The target was a plasmid stabilization system protein from the bacterium Desulforamulus ruminis, possibly just one domain of it. Its binding site was a helical surface, and the binder was a nanobody of 119 residues.

Target sequence: MDENEKHYRVVISQHANGRMWKHFYFLARVSEKAAEQMLNTMLKDIRSLETLPMRNPFYESSYLPENKYRYLLSAQRYRIVYFIEKAESTVYVEDIEDCRQSY

Starting nanobody: QVQLVESGGGLVQAGGSLRLSCTASGRTSSINKMAWFRQAPGKEREFLATVDMGDGATYYMDSVKGRFTISRDKGKNTVYLQMDSLKPEDTAVYYCTAIRMTWNAKFYWGQGTQVTVSS

In silico complex, binder last:
Amino acid sequence: MDENEKHYRVVISQHANGRMWKHFYFLARVSEKAAEQMLNTMLKDIRSLETLPMRNPFYESSYLPENKYRYLLSAQRYRIVYFIEKAESTVYVEDIEDCRQSY
Amino acid sequence: QVQLVESGGGLVQAGGSLRLSCTASGRTSSINKMAWFRQAPGKEREFLATVDMGDGATYYMDSVKGRFTISRDKGKNTVYLQMDSLKPEDTAVYYCTAIRMTWNAKFYWGQGTQVTVSS
């Protein structure tokens, strides 16, 4: 199968969706404009996973399976954590974490 | 544009209840989420709760979970905040917000409604 031509449905888990909005509303307390920009960038980046989702590196964690989860940096600050279910042609976004403690 | 009008604020004794409402008008067909913030004098704005206008999913900050309930009337583009077991520290201006989703997200604020909880 030609993976370059395959389009995936992107599903945001309830947990990741909640984390995305928590980050948004936290930033909106101090800057409405910055929160809008972050959200628009993040939604665009999540949508980009519809094609070539295997392009991003594996997400390494002590408590998640090896070689399953991947991540995409968004708005220079957040990690979009996801995995690919090829049998369903679906990308599952499972978390969106703040990288500030990692930098 | 989207305009937000809050109502239902007022004076209430500790332990009492209030129900706030907020109706969106204007270009409302793409409103994705509505939410409530509050701001007490001299404090930073505080996010309280949000509801997805499509599927009704809710999220609450721990400070209000169990006491406040957010709900929506999708057909009226209206969000509610039922506030129970009110405490003097809940005294604040409460702001309604909305996110309109087209090709971009836009964030809108209401003018706020005063809630005062007396001891």

Residues are numbered sequentially along each chain, without an antibody numbering scheme. Every structure and every change in binding described here was computed, and none was confirmed by measurement.

The site combined the target's aromatic W21, F24 and Y25 and hydrophobic L39 and L43 with polar residues such as Q14, N17, R29, E32, E36 and N40. The starting nanobody met it with all three CDR loops and several framework side chains. Each candidate was made from the best design so far, called the reference, and compared with it.

Per the model, the first mutation, K33N, probably boosted affinity for the target. This CDR1 residue lay against the target's W21 both as lysine and as asparagine. A short, neutral side chain may have been easier to seat there, although the unchanged contact did not explain the gain. The candidate became the reference.

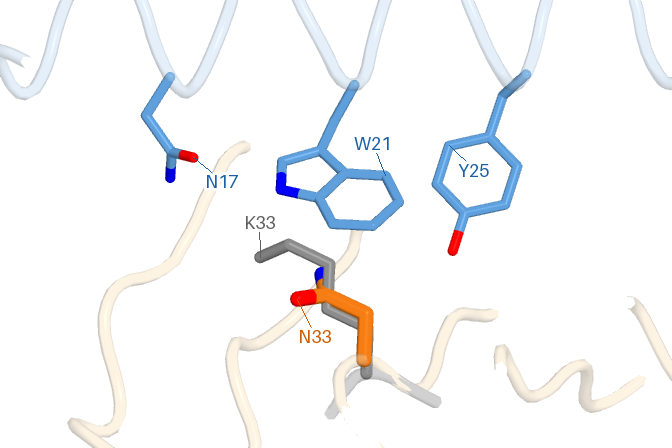
K33N near the target's N17, W21 and Y25, with the old side chain in gray, the new one in orange and target residues in blue. Each close-up shows one of several predicted models, with close polar atoms joined by dashes; the text goes by what most predictions agree on, which may be fewer bonds.

For A57I/I99V/W103S/F107L, predicted affinity went up. In CDR2, I57 reached the target's Q14, where alanine had made no lasting contact. In CDR3, V99 still rested on the target's W21 and F24, and position 103 stayed out of contact. L107 gave up the target's Y25 and A28 but kept F24, E32 and E36, including a backbone hydrogen bond to E36.

Elsewhere, the binder's N33 now packed against and hydrogen-bonded to the target's Y25, and its D52 bonded to the target's N17, while its T50 lost contacts with W21 and Y25. No single mutation could be credited from this comparison, and all four were carried forward.

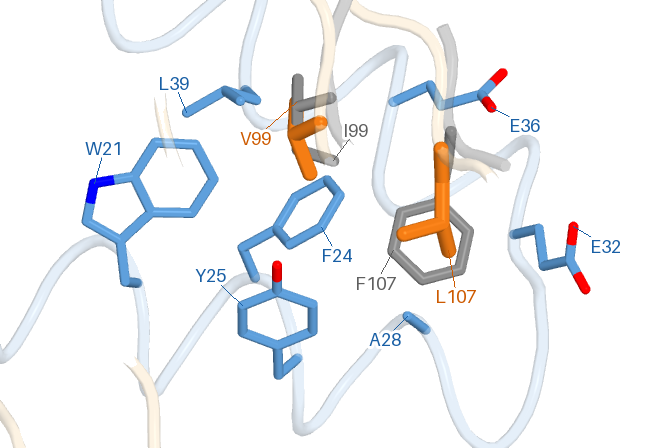
F107L and I99V with the target's W21, F24, Y25, A28, E32, E36 and L39.

The N33I/T97W variant, set against the reference, was predicted to be a far weaker binder. Both original residues, one in CDR1 and one in CDR3, had hydrogen-bonded to the target's Y25. Larger, greasier replacements may have crowded that tyrosine, but the complex could not be modelled with confidence, so their contacts were unknown. The pair was dropped.

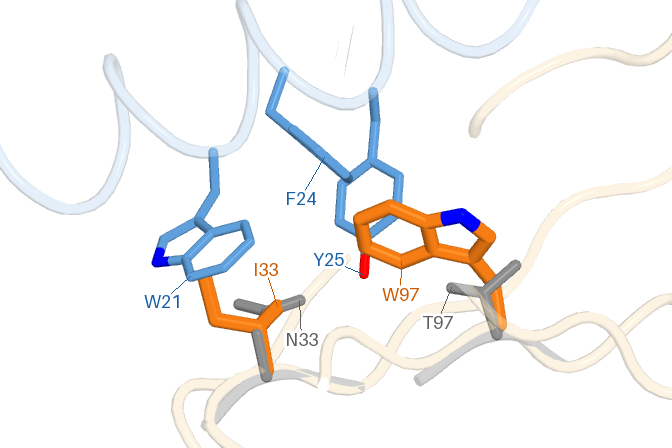
N33I/T97W laid onto the reference's pose, with the target's W21, F24 and Y25.

What Y59L/N104D did to predicted binding was reduce it. In CDR2, Y59 had rested on the target's G18 and K22, whereas leucine met W21. In CDR3, N104 had hydrogen-bonded to the target's N40, whereas aspartate only grazed R47. The whole nanobody sat differently, which made it hard to blame either mutation, and neither was kept.

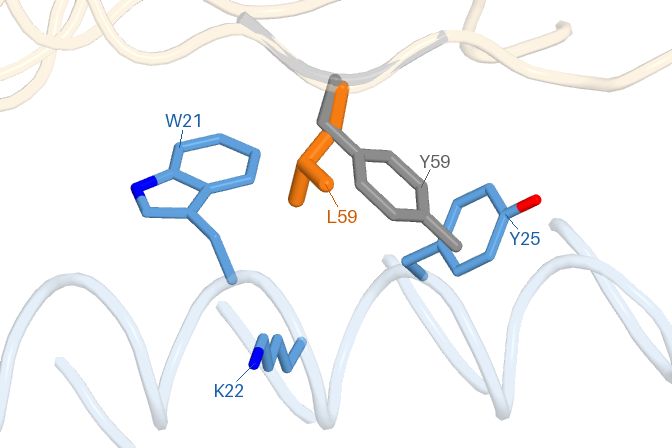
Y59L near the target's W21, K22 and Y25, with the reference laid onto the candidate's pose.

The binder with I57P/L107D was expected to hold the target far less tightly than the reference. No reliable pose emerged. I57 had lain against the target's Q14, and proline could have strained CDR2. Aspartate at 107 would have put a negative charge where leucine had touched the target's F24 and the acidic E32 and E36. Either could have been costly, and the reference stayed.

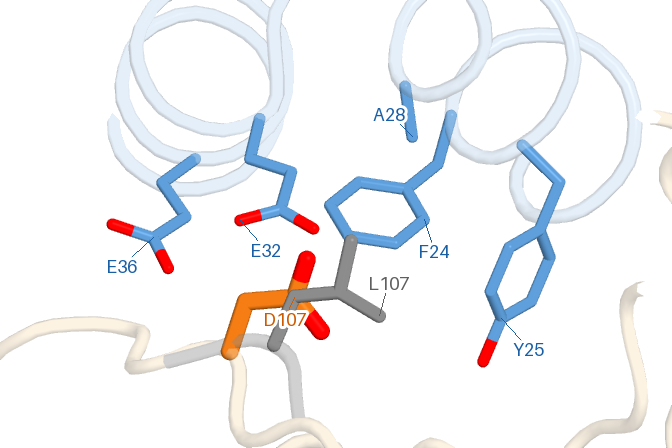
L107D with the target's F24, Y25, A28, E32 and E36.

According to the model, R100K probably left affinity about where it was. This CDR3 position had no lasting target contact with either side chain, and the swap preserved the positive charge. The hydrogen bond from the binder's D52 to the target's N17 disappeared at no evident cost. The mutation was not adopted.

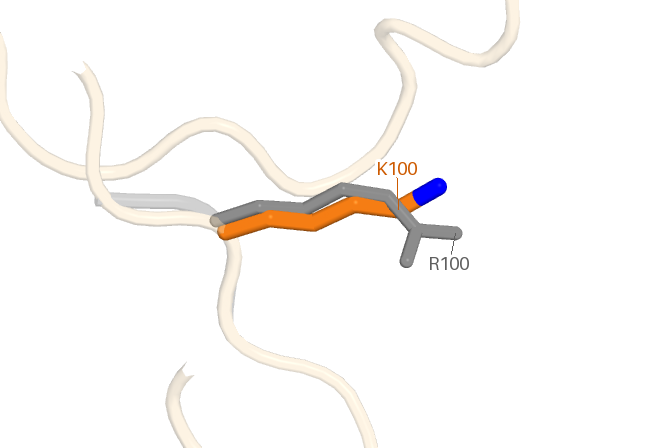
R100K, with no target residue near enough to draw.

With N33Y/A105H, computed affinity fell steeply. Tyrosine at 33 still lay on the target's W21 and formed hydrogen bonds to it and N17, but left Y25. In CDR3, histidine at 105 kept the target's L39 and the backbone bond to N40, traded E36 for L43 and added a further bond to N40.

Meanwhile, the binder's D52, T97 and M101 lost their contacts with the target's N17, Y25 and L39, respectively. One or both new rings may have found partners at their neighbors' expense. The pair was discarded.

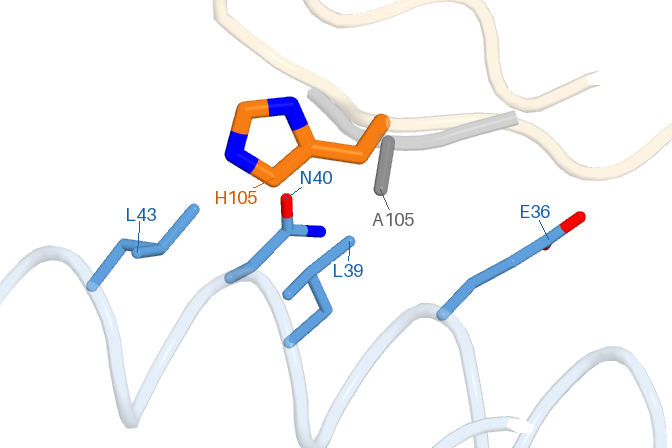
A105H with the target's E36, L39, N40 and L43.

Set against the reference, M53W was predicted to be a roughly equivalent binder. Neither methionine nor tryptophan at this CDR2 position engaged the target steadily, so the extra bulk apparently had nothing to press on. The binder's N33 stopped packing on the target's Y25, and its M101 on L39, with little consequence. The reference was unchanged.

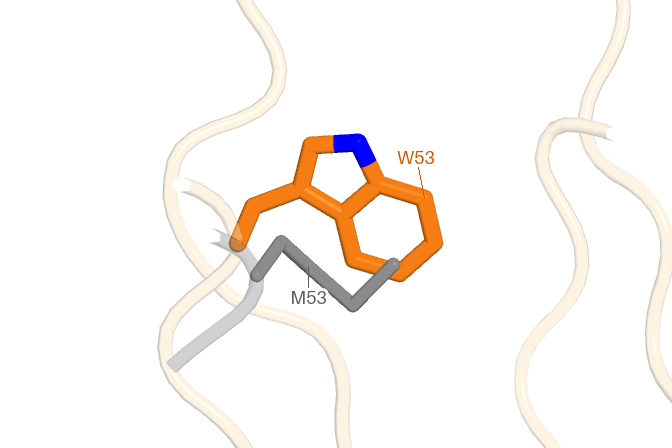
M53W, with no target residue close enough to show.

The modelled effect of D55S on binding was to improve it. This CDR2 residue made no lasting contact before or after, so the contacts offered no explanation. Removing a negative charge or altering the loop's preferred shape might have helped indirectly. S55 was carried forward.

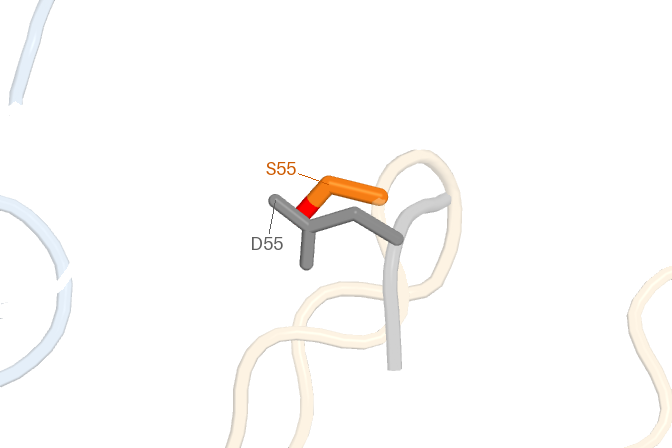
D55S, with no target residue within drawing range.

The binder with D52Y was expected to bind far more weakly than the reference. Aspartate at this CDR2 position had only brushed the target's N17 and W21. Tyrosine packed on both and hydrogen-bonded to N17, including its backbone, while the binder's T97 lost its bond to the target's Y25. The richer local contacts did not account for the drop, though the ring may have been too large for the space. D52 stayed.

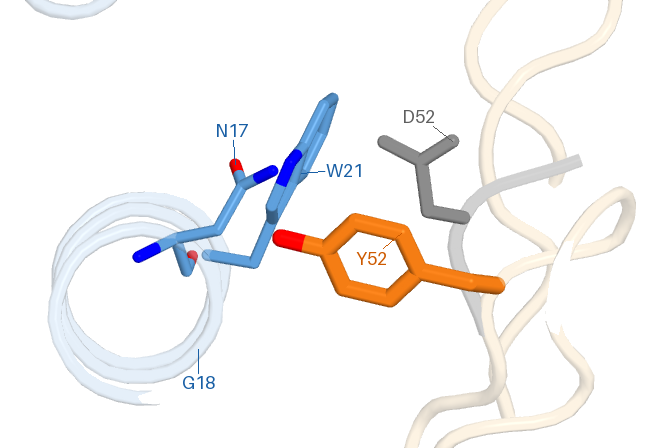
D52Y with the target's N17, G18 and W21.

Per the model, V99M probably lowered affinity. Methionine kept this CDR3 position's contacts with the target's W21 and F24 and stretched on to L39, and the binder's T97 again lost its bond to the target's Y25. A compact, branched side chain seemed to suit this aromatic patch better than a long, flexible one. Valine was retained.

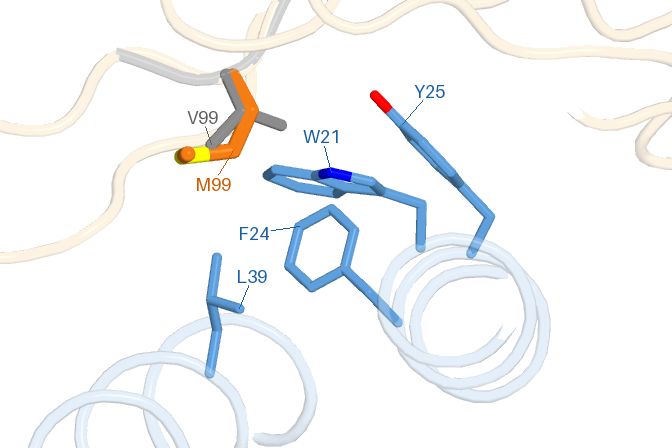
V99M with the target's W21, F24, Y25 and L39.

For L107F, predicted affinity went sharply down. Leucine had packed on the target's F24 and E32. The restored phenylalanine also covered Y25, A28 and E36 and kept the backbone bond to E36, while the bond from the binder's T97 to Y25 vanished. The ring may have crowded the site despite touching more of it. This lone reversal supported leucine, at least in this background, and L107 stayed.

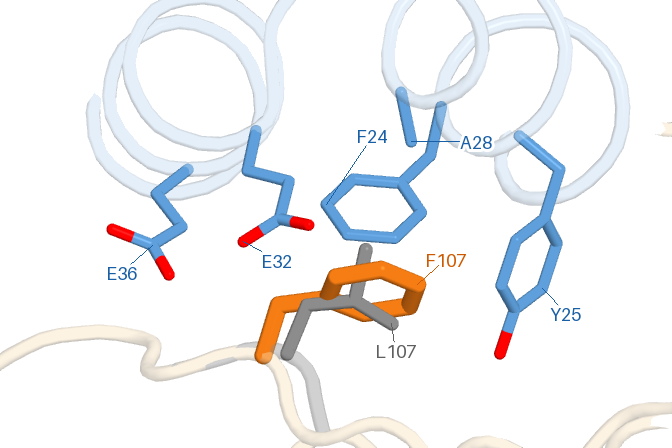
L107F with the target's F24, Y25, A28, E32 and E36.

The N33R/T58A variant was computed to be about as strong a binder as the reference. Arginine still packed on the target's W21 and Y25 but lacked asparagine's hydrogen bond to Y25. Position 58, in CDR2, made no steady contact either way.

The binder's T97 also lost its bond to the target's Y25, and CDR3 both gained and lost packing around the target's E36, L39 and N40. The even result suggested that neither bond to Y25 was indispensable. The pair was not kept.

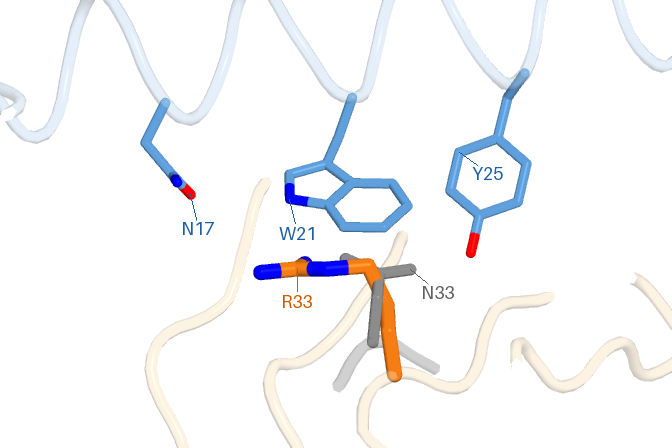
N33R with the target's N17, W21 and Y25.

What N104K did to predicted binding was essentially nothing. Lysine only skimmed the target's N40, to which asparagine had hydrogen-bonded, and the binder's L107 picked up packing on the target's E36. The lost bond was probably worth little, as is common for polar contacts that compete with water. The reference remained.

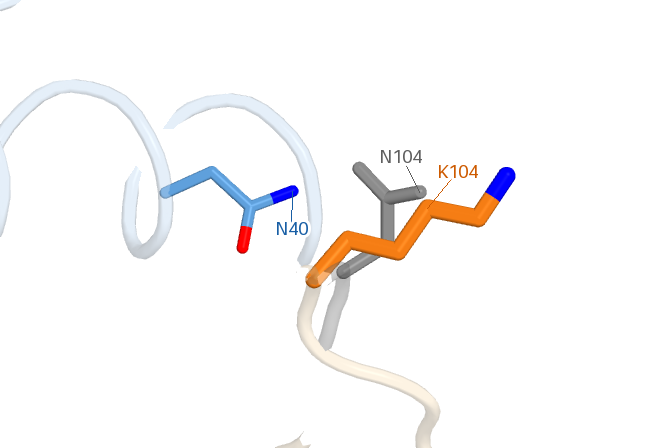
N104K with the target's N40.

The binder with N32V/M101I was expected to grip the target more tightly than the reference. In CDR1, valine settled against the target's W21, which asparagine had hardly reached. In CDR3, isoleucine only brushed the target's L39 and L43, where methionine had packed on L39. Hydrophobic cover for the tryptophan was a plausible source of the gain, but the two mutations were never separated. Both were carried forward.

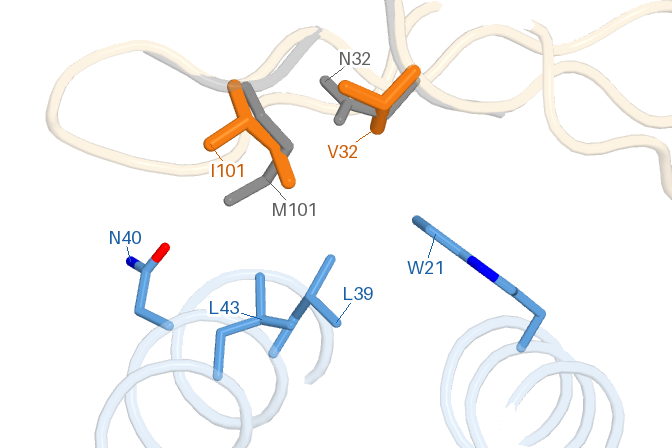
M101I and N32V with the target's W21, L39, N40 and L43.

According to the model, N33I on its own probably cut affinity by a wide margin. Isoleucine stayed on the target's W21 but could not hydrogen-bond to Y25, and the binder's framework residue M61 lost contact with the target's K22. Since arginine had managed without that bond, shape was the likelier problem: isoleucine branches right beside the backbone. N33 stayed.

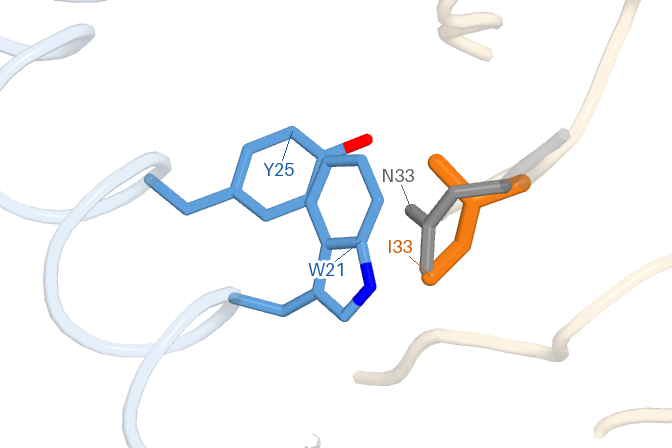
N33I with the target's W21 and Y25.

With N33M, computed affinity was about level. Methionine also kept the target's W21 and gave up the bond to Y25. The binder's T50 replaced T97 as a hydrogen-bond partner for Y25, and its Y59 moved from the target's K22 to Q14. Like arginine, methionine is flexible and unbranched near the backbone, which may be why it was tolerated. It was not adopted.

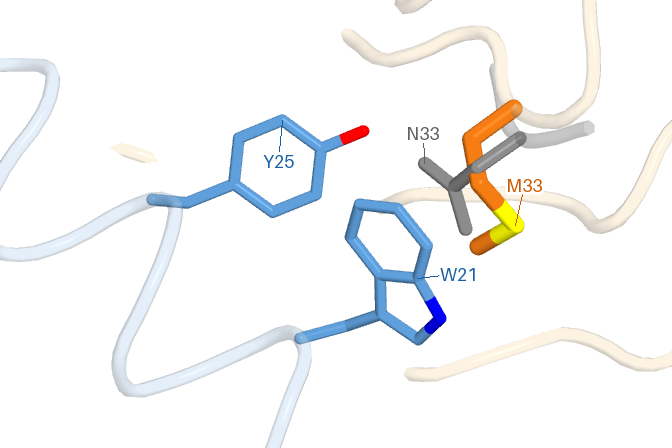
N33M with the target's W21 and Y25.

The T50N/T58G/R100K/N104G variant, set against the reference, was predicted to be a stronger binder. In CDR2, N50 packed on the target's Y25, which threonine had only grazed. Positions 58 and 100 remained out of contact, and glycine at 104 gave up the hydrogen bond to the target's N40.

The binder's D52 and Y59 gained hydrogen bonds to the target's N17, and Y59 also bonded to the backbone of Q14 while leaving K22. The bond from the binder's T97 to Y25 was lost. CDR2 may have settled more snugly, but no one mutation could be credited, and R100K alone had earlier been neutral. All four were kept.

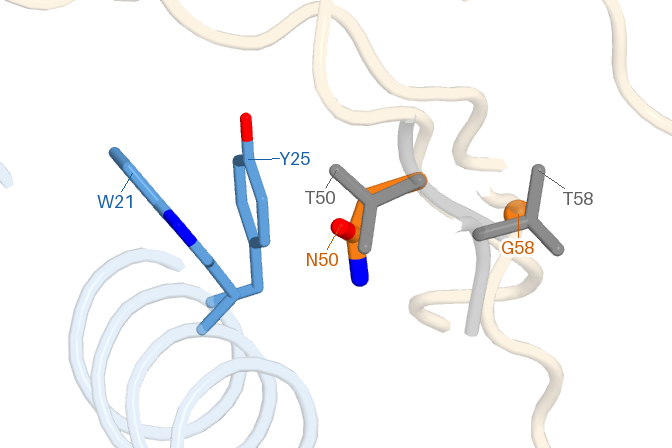
T50N and T58G with the target's W21 and Y25.

That candidate was the best overall, with a confidently modelled interface and predicted binding far better than the start's. It carried N32V/K33N/T50N/D55S/A57I/T58G/I99V/R100K/M101I/W103S/N104G/F107L.

Final nanobody: QVQLVESGGGLVQAGGSLRLSCTASGRTSSIVNMAWFRQAPGKEREFLANVDMGSGIGYYMDSVKGRFTISRDKGKNTVYLQMDSLKPEDTAVYYCTAVKITSGAKLYWGQGTQVTVSS

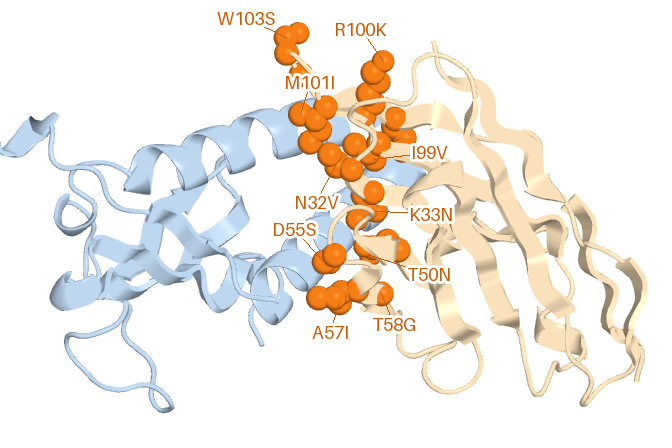
The whole final complex, with the target in pale blue, the binder in pale orange and side chains that differ from the start as orange spheres.

The predictions favored surrounding the target's W21, F24 and Y25 with modestly sized side chains: valine at binder positions 32 and 99, asparagine at 33 and 50, and leucine at 107. The binder's A35, F37 and F47 completed the packing on Y25, and methionine or arginine was tolerated at 33.

Around that core, the favored design placed D52, I57 and Y59 against the target's Q14 and N17, and M61 against K22. Its E44 formed a salt bridge with the target's R29, and its W109 lay on E32. The backbones of its A105 and L107 bonded to the target's N40 and E36, though most of these outer contacts were never tested individually. Serine was preferred to aspartate at 55, while 53, 100 and 104 accepted substitutions.

The predictions argued against isoleucine at 33, tyrosine at 52, methionine at 99 and phenylalanine at 107. The paired mutations raised less certain warnings about rings at 33, 97 or 105, proline at 57, losing Y59 and aspartate at 107. On this surface, larger side chains often touched more of the target while predicted binding fell, so the model favored a close fit over extra reach.